Mutating a Minibinder Against a Moraxella LprI Domain Protein

The target was the lysozyme inhibitor LprI N-terminal domain-containing protein of Moraxella cuniculi.

Target sequence: MKIYHLITATATALLLLTTAPAQANQAKFKKIERELKQCSKDARGSYVYGSCVIGAVDDYRKLMNASKRSKLKQAERACAIKAAREESNFDYDHDTYGLESLSNAGRIGAAECQLKAARRIAKQR

Starting binder sequence: MGSAYSEKISEIFSKGAKKPTMMKFIELLDEYGVKDIKIREGLVKNEKGEIVEEPVLELPEDVPEEKKEELNKLFKEIIKEAKE

All structures and outcomes described here were computed, and none was confirmed by experiment.

The first variant, G2I, changed a binder loop glycine that made no lasting contact with the target. Predicted affinity rose, and this became the working design. Ile2 packed against the target's Arg77, Ile81 and Leu99, while the binder's Ser6 lost its hydrogen bond to the backbone of target Tyr97. The new side chain probably buried nonpolar surface that glycine could not cover.

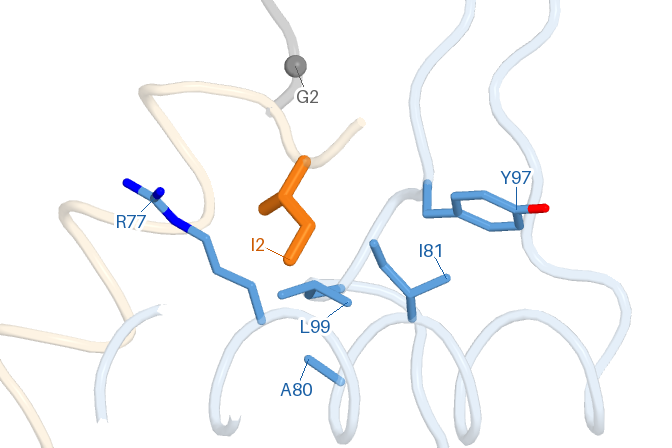
G2I beside target Arg77, Ile81 and Leu99, with the old binder overlaid on the new pose (old residue gray, new orange, target blue). These views use one predicted model apiece and draw its polar contacts as dashes; the text goes by what most predictions agree on, which may be fewer bonds.

V34E/R40V replaced the binder's Val34, a loop residue grazing target Tyr47, and Arg40, a strand residue with no stable contact. It looked like a much worse binder in the prediction and was dropped. No reliable pose emerged, and neither mutation could be blamed individually.

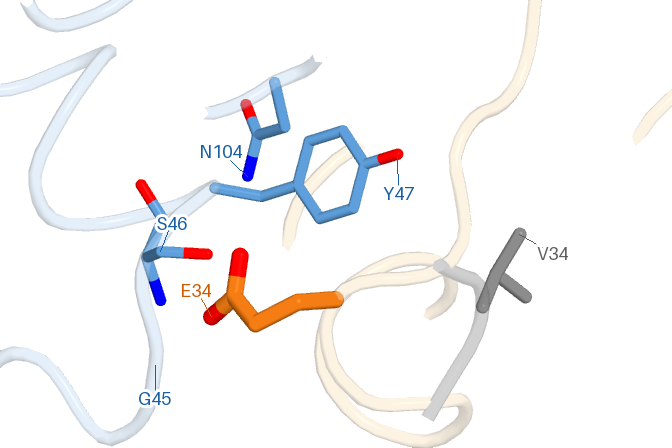
V34E overlaid on the earlier pose, near target Tyr47 and Asn104.

D36P altered a binder loop aspartate that lightly touched target Tyr47, Ser103 and Asn104. Predicted affinity declined steeply, and Asp36 was retained. The complex could not be modelled with confidence. Proline restricts the backbone and lacks an amide hydrogen, so it may have distorted the loop.

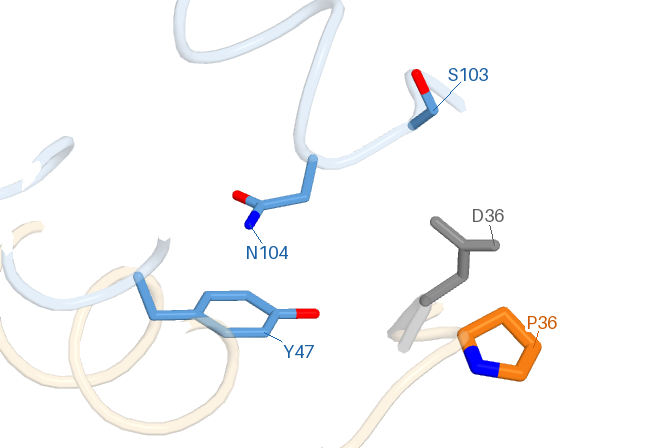
D36P overlaid on the earlier pose, near target Tyr47, Ser103 and Asn104.

D30L changed an aspartate in the binder's second helix that hydrogen-bonded to the target backbone from Gly45 through Val48 and packed against Gly45 and Tyr47. Modelled binding came out far weaker than for the working design, which stayed in place. There was no dependable pose. That stretch begins a target helix, where exposed backbone amides suit a carboxylate, and leucine's side chain cannot accept their hydrogen bonds.

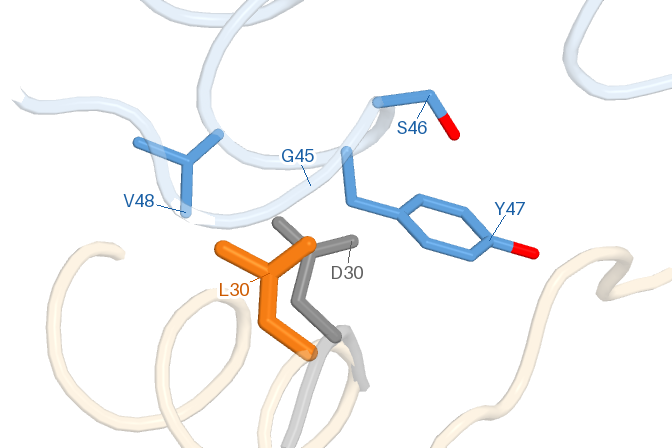
D30L overlaid on the earlier pose, against target Gly45 to Val48.

K18Y/V34A combined changes at the binder's Lys18, a loop residue salt-bridged to target Asp59, and Val34, which brushed Tyr47. The pair amounted to a major downgrade in predicted binding and was discarded. The pose was uncertain. Losing the charge pair was a plausible cause, but so was shrinking Val34.

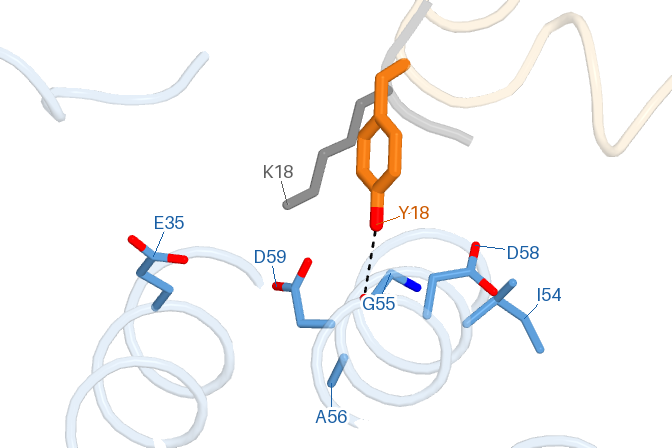
K18Y near target Glu35, Gly55 and Asp59.

S14Y enlarged a serine in the binder's first helix that hydrogen-bonded to target Arg61. Predicted affinity went down, so the serine stayed. Tyr14 packed against target Ile54 and hydrogen-bonded to Gln114, and the binder's Ser6 regained its bond to Tyr97. However, the Arg61 bond disappeared, binder Ile2 and Ser6 left Leu99, and Asp30 lost its bond to Gly45. The bulky ring may have unsettled the wider fit.

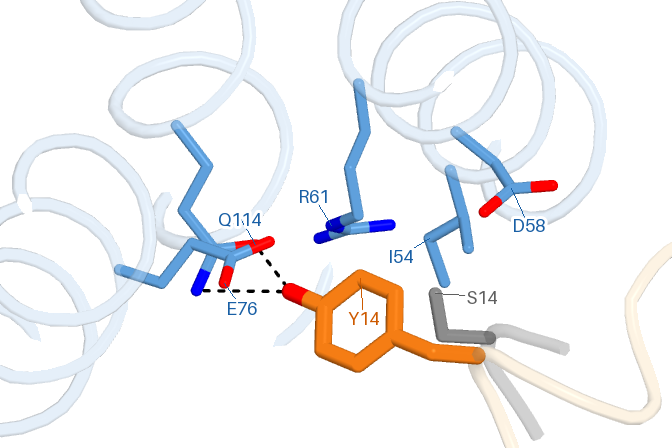
S14Y among target Ile54, Arg61 and Gln114.

S14M/D30M put methionine in place of both the serine bonded to target Arg61 and the aspartate bonded to the Gly45 to Val48 backbone. This variant appeared to be a far poorer binder in the model and was set aside. It yielded no trustworthy pose. Both positions had lost polar groups, although D30L suggested that removing Asp30 could have been enough.

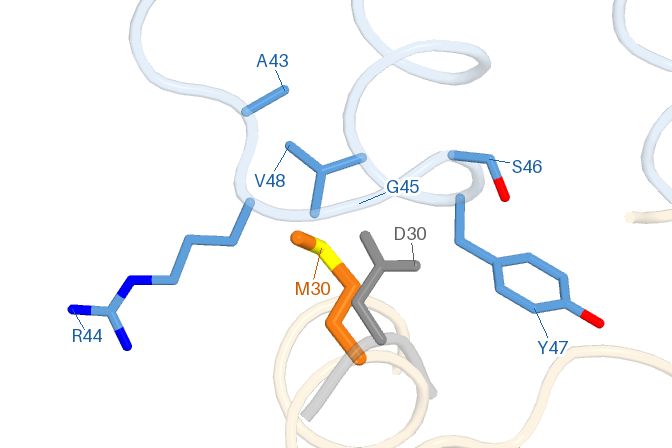
D30M overlaid on the earlier pose, against target Gly45 to Val48.

M22F/R40K changed the binder's Met22, in the second helix, and Arg40, in the first strand, neither of which contacted the target consistently. Predicted affinity improved, and both mutations entered the working design. Phe22 just reached target Ser51, and Lys40 lay against Glu100. The pose shifted: binder Glu7 gained a salt bridge to Lys73 and the Val34 backbone bonded to Tyr47, while Ile2 left Leu99 and Ser6 lost a bond to Glu100. The benefit may have come from this reseating and could not be assigned to either mutation.

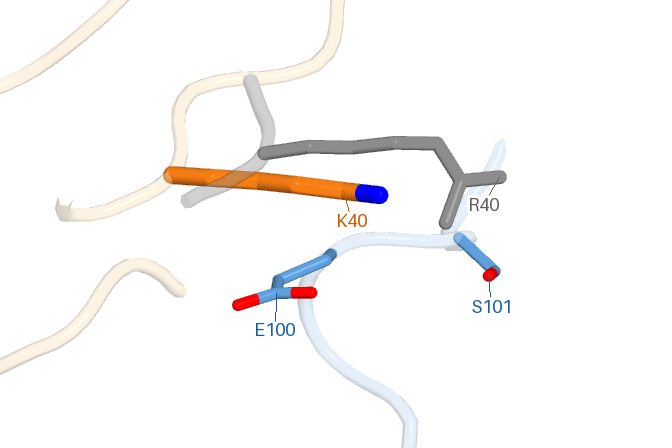
R40K beside target Glu100 and Ser101.

D30R reversed the charge of the binder aspartate that, in the shifted pose, still bonded to the target backbone at Ser46, Tyr47 and Val48. Computed binding was much weaker than for the working design, and the variant was rejected. No convincing pose was found. Arginine is long and donates hydrogen bonds, a likely mismatch for amides that need an acceptor.

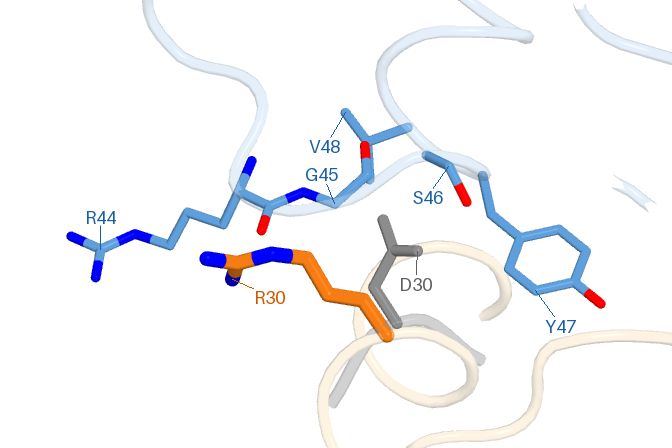
D30R overlaid on the earlier pose, near target Arg44 to Val48.

I26A trimmed a residue in the binder's second helix that packed against target Tyr47 and Val48. It was an upgrade to predicted binding and was carried forward. Ala26 still touched both residues. In addition, binder Ala17 packed against Ile54, and Lys18 gained a salt bridge to Glu35 and contact with Gly55. The smaller side chain probably let the binder settle closer.

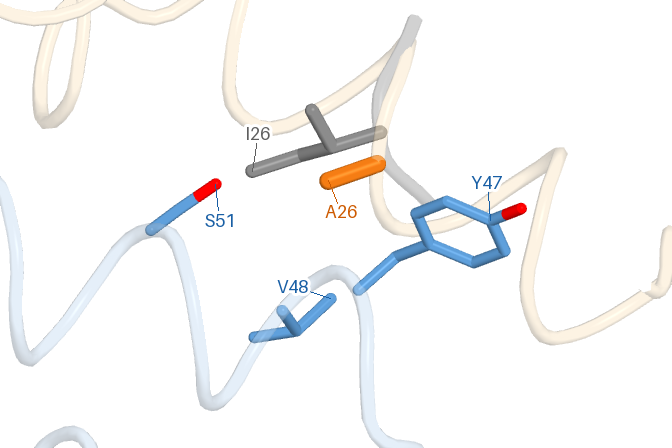
I26A facing target Tyr47, Val48 and Ser51.

I37Q replaced a binder loop isoleucine in slight contact with target Tyr47 and Glu100. Predicted affinity fell, and Ile37 was kept. Gln37 packed against Tyr47, and its backbone hydrogen-bonded to target Arg107. These added contacts did not explain the decline.

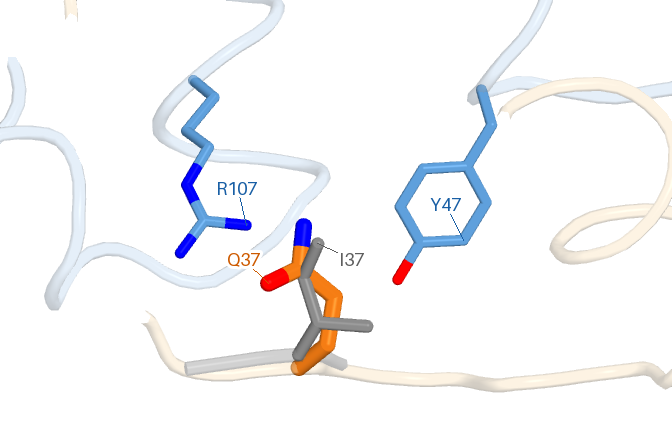
I37Q near target Tyr47 and Arg107.

K38S shortened a lysine in the binder's first strand that only skimmed target Glu100. The variant looked neither better nor worse in predicted binding and was not adopted. Ser38 lightly touched Glu100 and Arg107, and the backbone of binder Ala17 gained a bond to Ser51. The lysine's charge apparently contributed little at this edge.

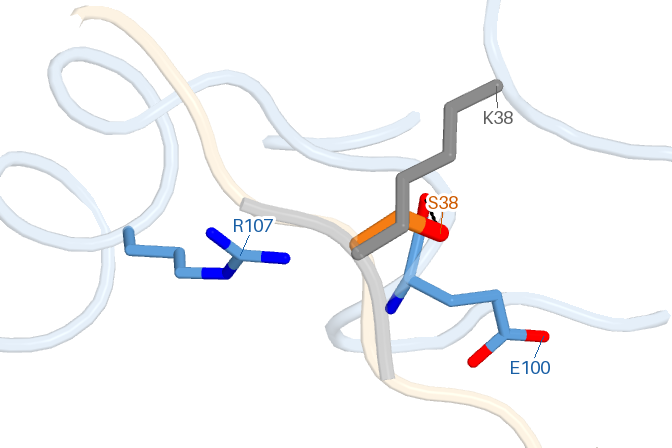
K38S near target Glu100 and Arg107.

D30E added a methylene group to the binder aspartate holding the target's Gly45 to Val48 backbone. Predicted affinity dropped sharply, leaving the working design unchanged. The pose was unreliable even with the charge preserved, suggesting that the carboxylate also had to sit at the proper distance.

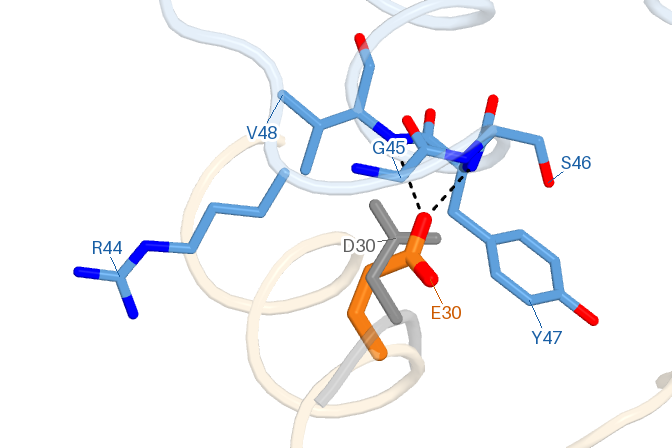
D30E beside target Arg44 to Val48.

E27Y replaced a glutamate in the binder's second helix that rested against target Val48. Modelled binding came out about equal to that of the working design, so Glu27 remained. Tyr27 packed against and hydrogen-bonded to target Arg44 instead. Binder Ala17 gained a backbone bond to Ser51, but Asp30 lost its bond to Gly45, and these changes may have cancelled.

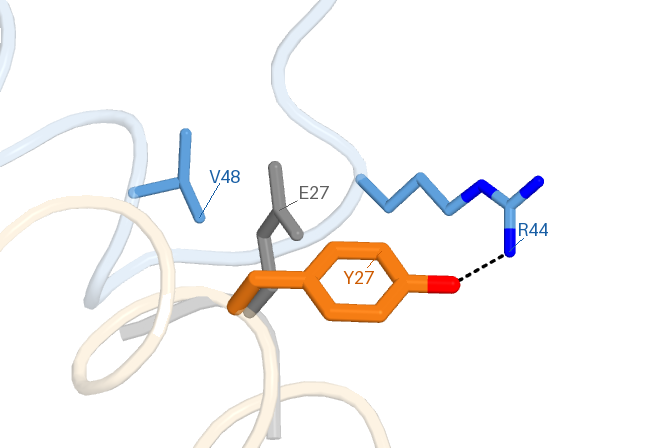
E27Y near target Arg44 and Val48.

D30T offered the target's Gly45 to Val48 backbone a small polar residue in place of the binder aspartate bonded there. It proved a severe downgrade to predicted binding and was not kept. No pose could be assigned confidently. A neutral hydroxyl on a branched side chain presumably could not reproduce the carboxylate's hydrogen bonding.

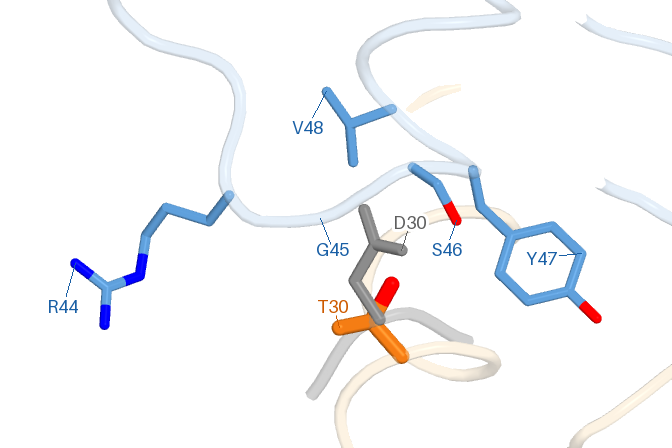
D30T beside target Arg44 to Val48.

K18N/D30E changed the binder's Lys18, which paired with target Glu35 and Asp59 and lay against Gly55, together with the backbone-binding Asp30. Predicted affinity was far lower, and the variant was dropped. Again the pose was uncertain. Because D30E alone had done the same, the result revealed little about Asn18.

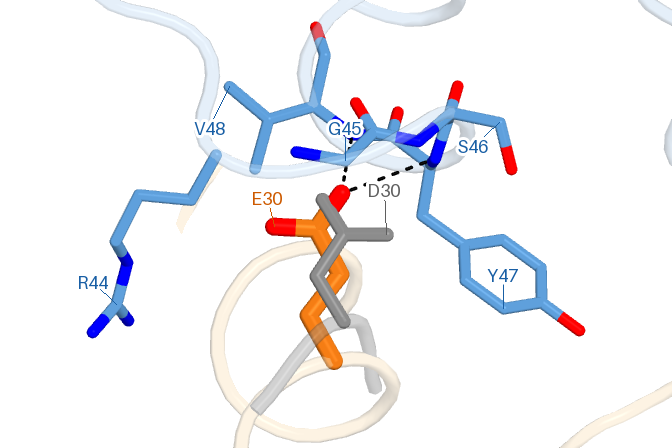
D30E, from the K18N/D30E variant, beside target Arg44 to Val48.

The best design overall was G2I/M22F/I26A/R40K, which had a confidently modelled interface and was predicted to bind far better than the starting binder.

Final binder sequence: MISAYSEKISEIFSKGAKKPTFMKFAELLDEYGVKDIKIKEGLVKNEKGEIVEEPVLELPEDVPEEKKEELNKLFKEIIKEAKE

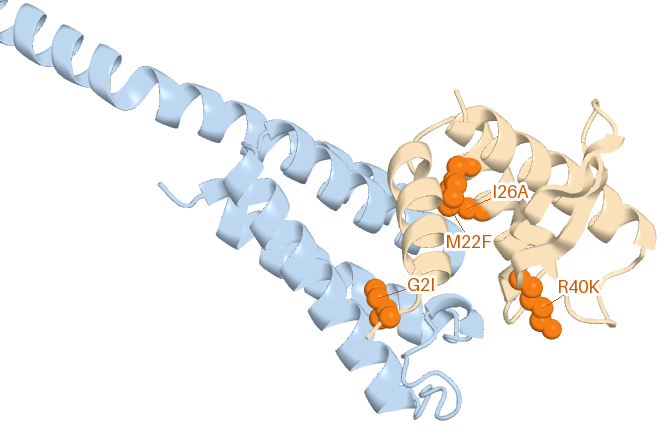
The final complex, with the target pale blue, the binder pale orange and the mutated side chains as orange spheres.

Above all, the predictions favored aspartate at binder position 30, facing the target backbone from Gly45 to Val48. Nearby, they favored a small alanine at 26 against Tyr47 and Val48, with Leu29 and the backbone of Val34 and Lys35 also engaging Tyr47. A hydrophobic isoleucine at position 2 suited the patch formed by Arg77, Ile81 and Leu99. The best model also used a small polar Ser14 against Asp58 and Arg61, a positive Lys18 against Glu35 and Asp59, and a negative Glu7 against Arg77, although the last two were never changed alone. Phe22, which packed against Ser51, and Lys40 were favored as a pair, while positions 27 and 38 tolerated the substitutions tried. The predictions argued against replacing Asp30, even with glutamate, and against proline at 36, tyrosine at 14 and glutamine at 37. Changes to Val34 warranted caution, since both variants containing one fared much worse, though each also carried another mutation.